Student: The target is a HEAT repeat domain-containing protein from Fusobacterium.

Target sequence: MIVGGEFYLKNSNFNEILCKLSKDKNHYQHENIALIFENLHSPKLINCVYNLAVMELDYTKEDEFFNIARKCTYALGYTNTPKAKEKLELLAKNENELIREYAIKQLNRHDFTDKDVEEQD

Starting nanobody sequence: EVQLVESGGGVVQPGGSLRLSCAASGFLLSSVVVYWYRQAAGIERELIAAIMISGFTIYVDSVKGRFTISRDNSENTMYLQMNSLRAEDTGLYYCARSNSYDYSSRSRDRNIWGQGTLVTVSS

Computed backbone of the complex, before any changes:
């Protein structure tokens, strides 16, 4: 019996659902999603995490500390792959000083030696 | 001591129902993200549901509409109500909490796990 074959093709995995929710601006859960990204730190989620870190959301305009971006930098750091490092290097050049500082902190905390995988889009 | 203890597993027929409990000690369930995972034989643990600090819930498609997380903050217990059970729901069910606030640890396993409770769906 092939347990992972056709039987699993219909299942939407949790990563797919998180990525879809992270791109959808029509809710107020983005910081909670960033917290889950941090906890999972899946190498399949690197693009979704990066895109959330730089996303402009009207309801977060008053967040002086950029908490979503901060959590995303921790998620990328814990992912610890070369592609996660590349995204942190992009964030380290962000126009916002706090986002740069958050990214640089993670670049200094990790060695980025884990193996990249095929990403969830 | 921080602990999670699952209970409520058992043997049921297809179409049946079970309610699993996840009792927490040493912390408040309302202060962290809490997860339900399941593990079928020979397969890695699968994240199937989460309840956020805000109370917002997320489910994988295979359980959405059949499983419901609830949280009783006065009893510091989370529940998983499982309805319309199917053979593929058979497995060991774990609750887990995030440990996203411990940034001093080198460990990348960001979860604290319960022991698991077994659900068997068979005729």
């Amino acid at each position: 019996m092939i347990v992972g074959g056709e039987f699993y093709l219909k299942n939407s995995n949790f990563n797919e659902i998180l990525c879809k929710l992270s791109k959808d601006k029509n809710h107020y859960q983005h910081e909670n999603i960033a917290l889950i990204f941090e906890n999972l730190h899946s190498p399949k989620l690197i693009n979704c995490v990066y895109n959330l870190a730089v996303m402009e959301l009207d309801y977060t305009k008053e967040d002086e500390f950029f908490n979503i971006a901060r959590k995303c930098t921790y998620a990328l750091g814990y992912t610890n792959t070369p592609k996660a490092k590349e995204k942190l290097e992009l964030l380290a050049k962000n126009e916002n000083e706090l986002i740069r500082e958050y990214a640089i902190k993670q670049l200094n905390r990790h060695d980025f030696t884990d193996k990249d995988v095929e990403e969830q889009d | 001591e921080v602990q999670l203890v699952e209970s409520g597993g058992g043997v049921v027929q297809p179409g049946g129902s079970l309610r699993l409990s996840c009792a927490a000690s040493g912390f408040l369930l309302s202060s962290v993200v809490v997860y339900w995972y399941r593990q079928a034989a020979g397969i890695e643990r699968e994240l199937i549901a989460a309840i956020m600090i805000s109370g917002f819930t997320i489910y994988v498609d295979s359980v959405k509409g059949r499983f419901t997380i609830s949280r009783d903050n006065s009893e510091n217990t989370m529940y998983l109500q499982m309805n319309s059970l199917r053979a593929e729901d058979t497995g060991l069910y774990y609750c887990a909490r995030s440990n996203s606030y411990d940034y001093s640890s080198r460990s990348r396993d960001r979860n604290i796990w319960g022991q698991g409770t077994l659900v068997t769906v068979s005729s």

Tutor: Every structure and outcome here is a computer prediction, unconfirmed by experiment.

Student: Numbering each chain sequentially, what happens when the binder takes F to W at position 56, N to R at 99 and Y to G at 103?

Tutor: In CDR2, F56 rests against target Q29. In CDR3, N99 grazes target N39, while Y103 hydrogen-bonds to target E38 and R109 and touches Y74. Computed binding is essentially unchanged, so the starting design stays. W56 reaches target F7 as well as Q29, R99 and G103 make no lasting contact, and binder R108 loses a hydrogen bond to target Y78. Y103 may be dispensable, or another mutation may offset its loss.

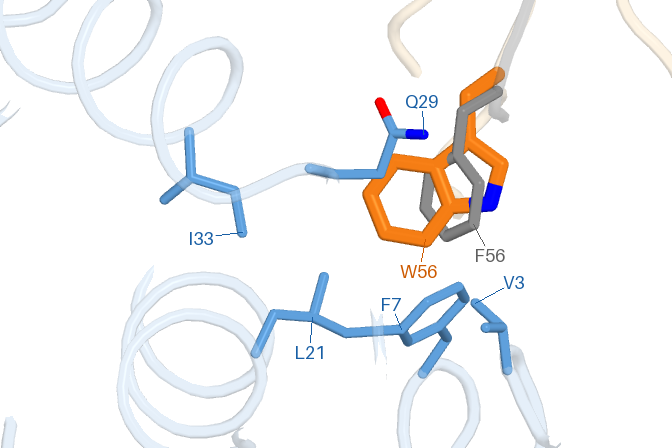
F to W at position 56 is shown near target F7 and Q29, with the old side chain gray, the new one orange and target residues blue. These views use one predicted model apiece and draw its polar contacts as dashes; a bond that most other predictions lack is treated as absent in the text.

Student: What about F to W at position 56, I to L at 58 and Y to D at 103?

Tutor: I58, in CDR2, lies against target F14 and L21, while F56 meets target Q29 and Y103 meets target E38, Y74 and R109. Computed binding goes down sharply, with no reliable placement of the binder. Aspartate near target E38 could be repelled, but no mutation is isolated.

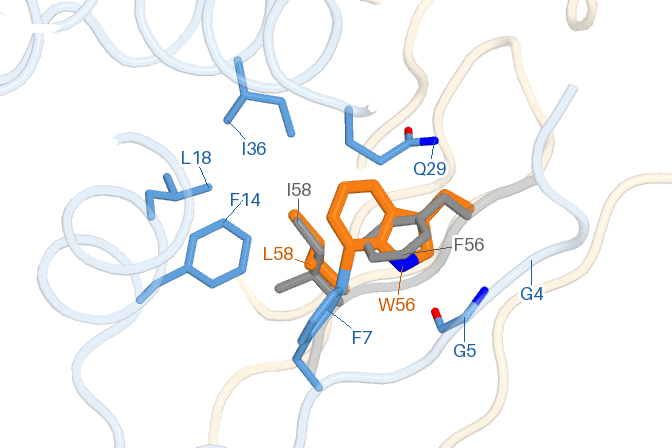
F to W at position 56 and I to L at 58 appear with target F7, F14 and Q29.

Student: And M to Y at position 52, I to Y at 58 and R to T at 108?

Tutor: M52, in CDR2, touches target N32 and I36, and I58 touches target F14 and L21. R108, in CDR3, contacts target H41 and Y78 and forms a salt bridge with D114. This mutant underperforms badly in silico, and its position is uncertain. Crowding by the tyrosines or the missing charge could be responsible.

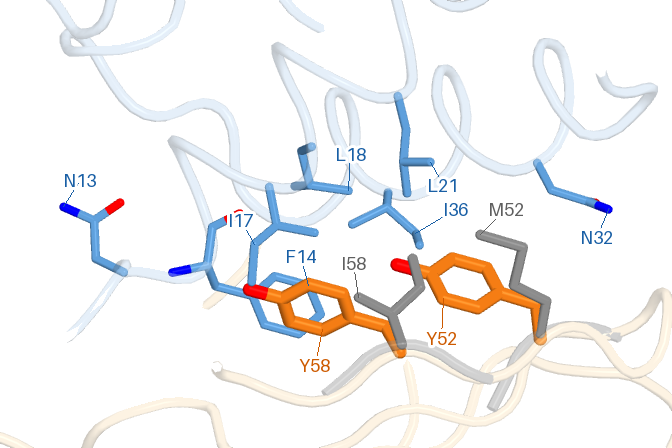
M to Y at position 52 and I to Y at 58 are overlaid on the earlier pose near target F14, N32 and I36.

Student: What does R to D at position 108 do alone?

Tutor: Besides pairing with target D114, R108 makes backbone-mediated hydrogen bonds with target H41 and Y78. Computed binding goes far down, and no trustworthy complex emerges. Reversing the charge probably turns attraction to D114 into repulsion.

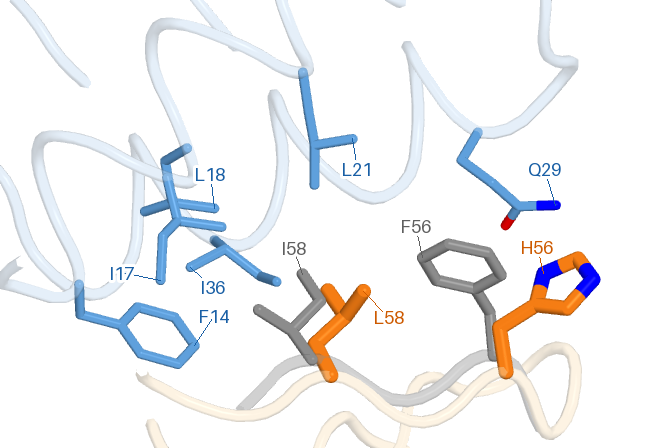
F to H at position 56 and I to L at 58 are overlaid on the earlier pose near target F14, L21 and Q29.

Student: Before going on, one mutant precedes that charge reversal: F to H at position 56, I to L at 58 and R to S at 110. How does it fare?

Tutor: F56 and I58 cover target Q29, F14 and L21, and R110, in CDR3, leans on target N39 and Y78. The mutant greatly underperforms in silico, without a dependable pose. Serine may be too short to replace arginine, though the causes cannot be separated. Like the charge reversal that follows it, it is dropped.

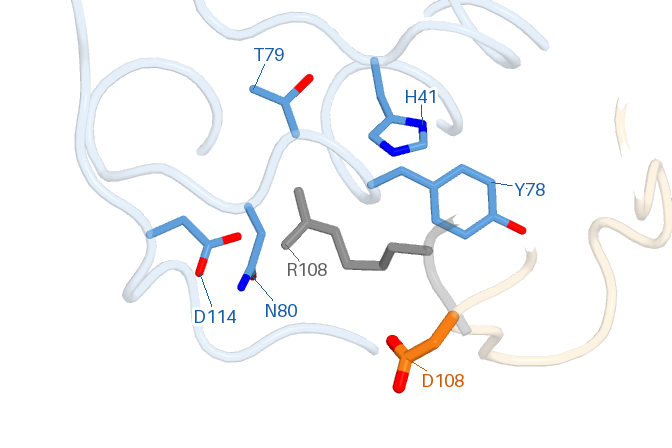
R to D at position 108 appears with target H41, Y78 and D114.

Student: How about S to H at position 100, Y to W at 103 and R to H at 108?

Tutor: S100, in CDR3, brushes target L35, E38 and N39. Y103 bonds to target E38, and R108 to target D114. Computed binding goes down steeply, leaving the arrangement unclear. Histidine is mostly neutral, so a lost salt bridge is one plausible cause.

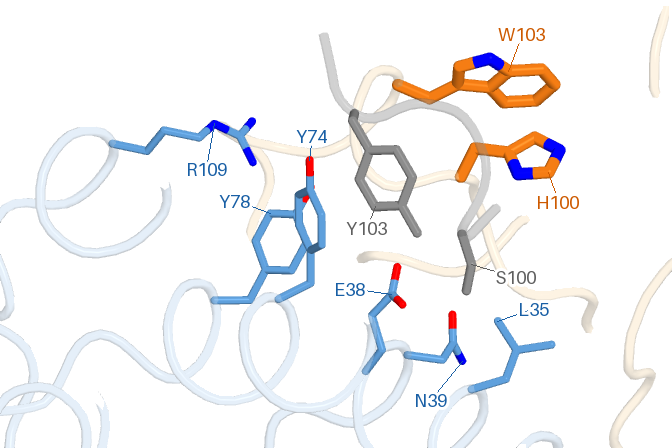
S to H at position 100 and Y to W at 103 are overlaid on the earlier pose near target L35, E38 and Y74.

Student: And just F to N at position 56?

Tutor: F56 has only target Q29 as a steady partner. The mutant underperforms heavily in silico and cannot be placed reliably. This site seems to prefer a broad ring to a small polar group.

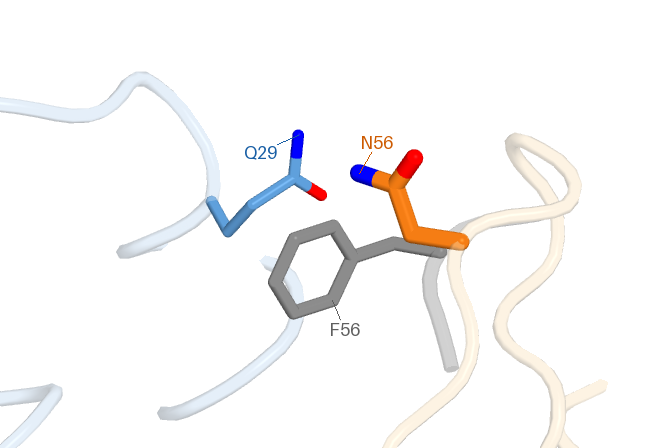
F to N at position 56 is overlaid on the earlier pose beside target Q29.

Student: What of F to W at position 56, I to L at 58 and S to D at 100?

Tutor: F56 and I58 contact target Q29, F14 and L21, and S100 skims target E38. Computed binding goes down a long way, with no credible pose. Since W56 was tolerated in another combination, suspicion falls on L58 or D100.

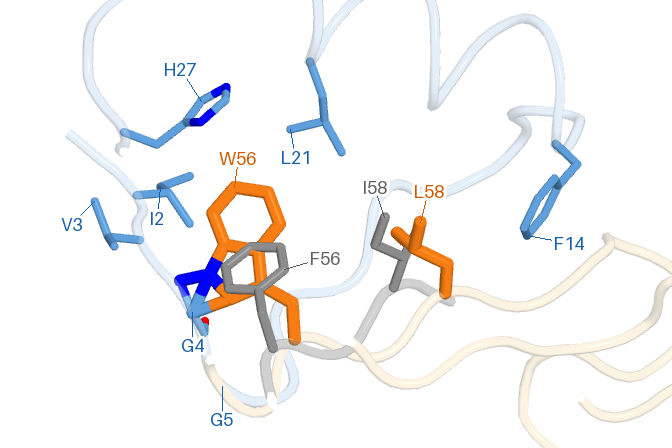
F to W at position 56 and I to L at 58 appear with target F14, L21 and H27.

Student: Suppose we take V to L at position 33, A to Y at 50 and Y to K at 103?

Tutor: V33, in CDR1, sits against target L35 and I36. A50, in CDR2, just reaches target F14, and Y103 engages target E38 and Y74. In silico this underperforms severely, and its contacts are unresolved. The larger residues at 33 and 50 may not fit against the target's helices.

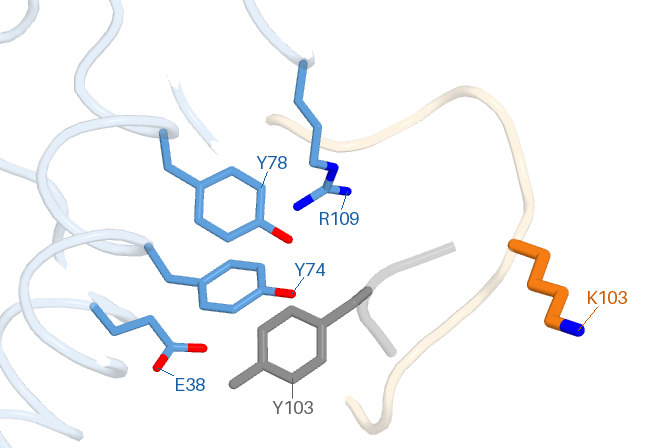
Y to K at position 103 is overlaid on the earlier pose near target E38 and Y74.

Student: And I to T at position 58, S to D at 100 and R to D at 108?

Tutor: The old residues lie by target F14, E38 and D114, respectively. Computed binding goes down drastically, with no settled placement. The mutation at 108 does that alone, so we learn little about the others.

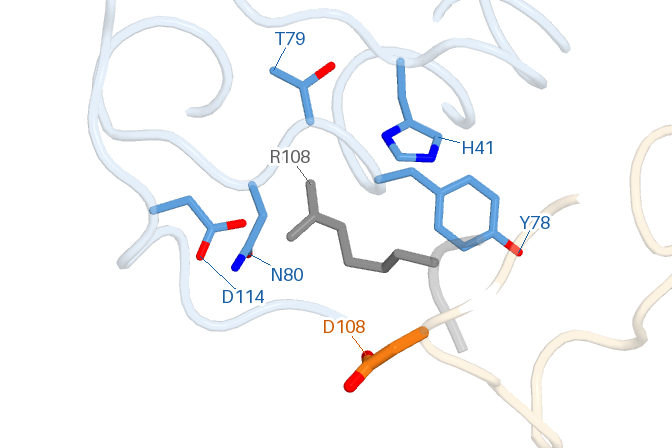
R to D at position 108 is overlaid on the earlier pose near target H41 and D114.

Student: What follows from F to I at position 56, Y to S at 103 and R to T at 110?

Tutor: F56 touches target Q29, Y103 target E38 and Y74, and R110 target N39 and Y78. The mutant underperforms by a wide margin in silico, its geometry uncertain. Shrinking all three side chains may remove too much contact surface.

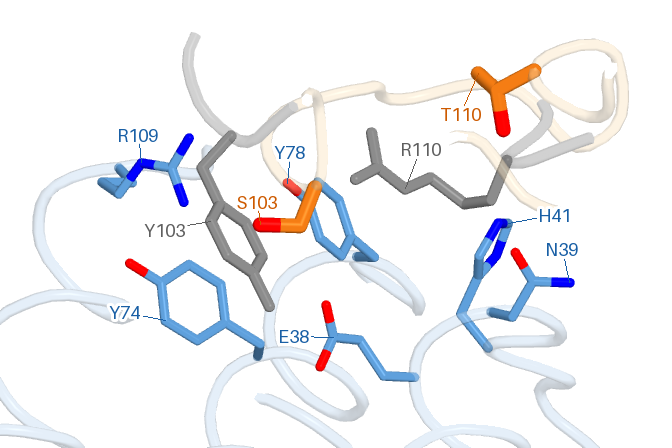
Y to S at position 103 and R to T at 110 are overlaid on the earlier pose near target E38, N39 and Y78.

Student: How about S to N at position 54, F to W at 56 and Y to G at 101?

Tutor: S54, in CDR2, hydrogen-bonds to target Q29 and N32, and F56 touches that Q29. Y101, in CDR3, has no steady partner. Computed binding goes up, making this the best design so far and the new base. The binder shifts: N54 keeps the hydrogen bonds, W56 spreads over target L21, Q29, N32 and I33, and binder V33 leaves target I36. The larger ring plausibly helps, though the credit belongs to the set.

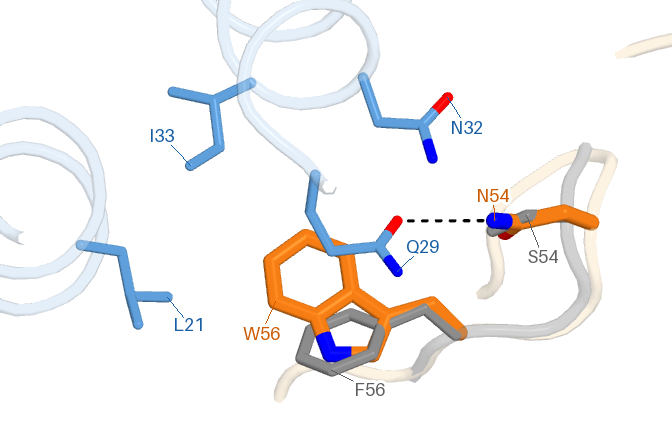
S to N at position 54 and F to W at 56 appear with target L21, Q29, N32 and I33.

Student: On that design, what does I to L at position 58 do?

Tutor: I58 now rests on target F14. Computed binding goes down sharply. The binder moves, with L58 touching target F7 and F14, and W56 also reaching F7. Leucine's different branching may seat CDR2 less well, which could also have hurt the earlier mutants carrying it.

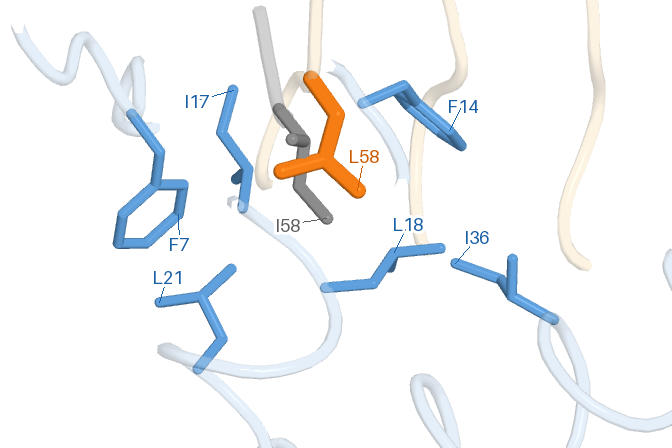
I to L at position 58 appears with target F7, F14 and L21.

Student: And Y to I at position 103, S to G at 105 and R to D at 108?

Tutor: Y103 contacts target E38, Y74, Y78 and R109, with S105 grazing the latter two. R108 holds target H41 and D114. In silico, this falls far short of the best design so far and yields no reliable pose. Charge reversal at 108 is again a likely contributor.

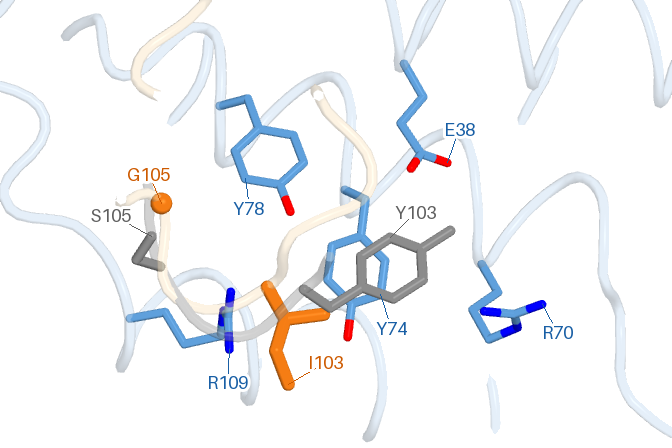
Y to I at position 103 and S to G at 105 are overlaid on the earlier pose near target E38, Y78 and R109.

Student: What about S to D at position 100 by itself?

Tutor: S100 lightly touches target L35, E38 and N39. Computed binding goes far down. In a shifted pose, D100 lies against target L35 and binder T57 bonds to target G5, but binder S98 loses its hydrogen bond to target N39. An acid near target E38 is probably unwelcome.

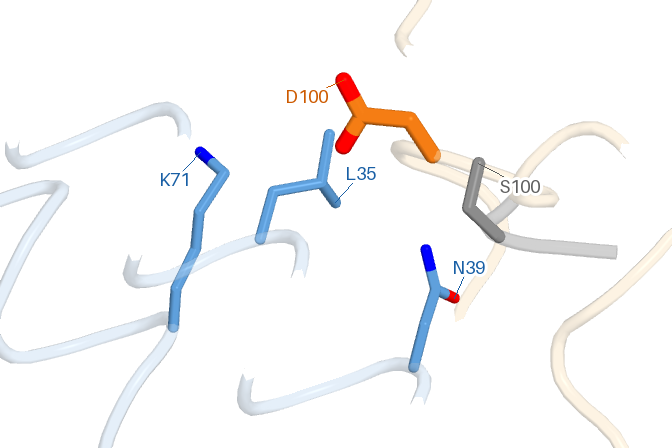
S to D at position 100 appears with target L35, N39 and K71.

Student: And I to V at position 58?

Tutor: The isoleucine sits on target F14. This mutant strongly underperforms in silico. V58 still touches F14 and adds target L21, so the contacts do not explain the loss.

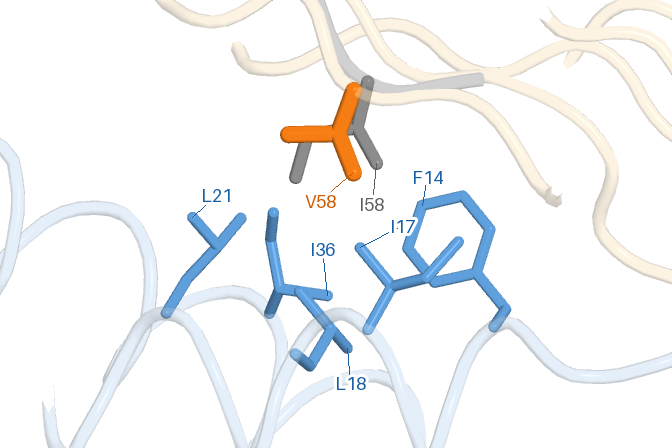
I to V at position 58 appears with target F14, L18 and L21.

Student: What does M to V at position 52 do?

Tutor: M52 lies against target N32 and I36. The mutant greatly outperforms the best design so far in silico and is kept. V52 retains both partners as the binder shifts. Binder V33, Y35 and E44 gain contacts with target N39, L40 and Y8, respectively, although N54 loses its hydrogen bond to target Q29 and Y103 loses those to target E38 and R109. A compact side chain may let the surrounding surface fit better.

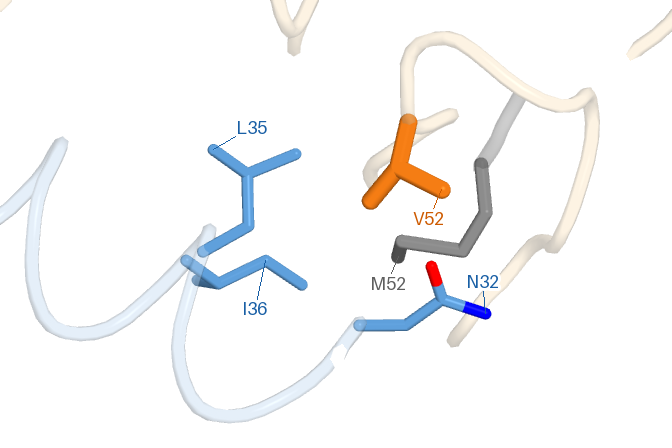
M to V at position 52 appears with target N32, L35 and I36.

Student: Which design is best overall?

Tutor: That one, which far outperforms the start in silico and has a confidently predicted interface. It carries M to V at position 52, S to N at 54, F to W at 56 and Y to G at 101.

Final sequence: EVQLVESGGGVVQPGGSLRLSCAASGFLLSSVVVYWYRQAAGIERELIAAIVINGWTIYVDSVKGRFTISRDNSENTMYLQMNSLRAEDTGLYYCARSNSGDYSSRSRDRNIWGQGTLVTVSS

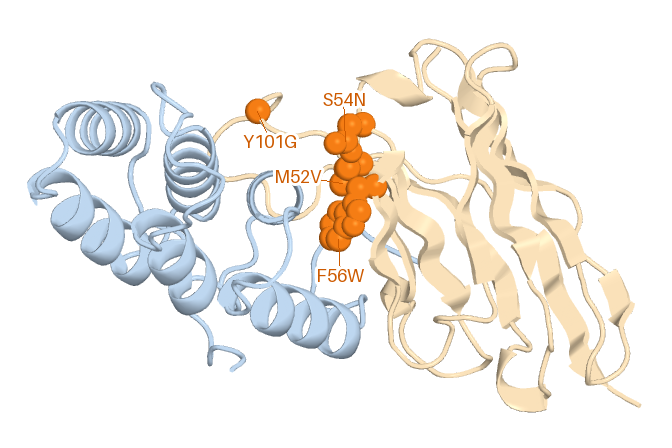
The final complex shows the target in pale blue and the binder in pale orange, with side chains that differ from the start as orange spheres.

Student: So what does this target want from a binder?

Tutor: The predictions favor a closely fitted, hydrophobic CDR2 against the target's helices. That means compact valine at 52 on target N32 and I36, a large aromatic at 56 across target L21, Q29, N32 and I33, and isoleucine at 58 on target F14, I17, L18 and L21. Binder V33 and Y35 add packing on target L35, N39 and L40, and binder S98 hydrogen-bonds to that N39. Framework residues 44 to 47 line the target's loop from Y8 to K10.

They also favor keeping arginine at 108 and a small neutral residue at 100. They disfavor aspartate at either, asparagine at 56, and even leucine or valine at 58.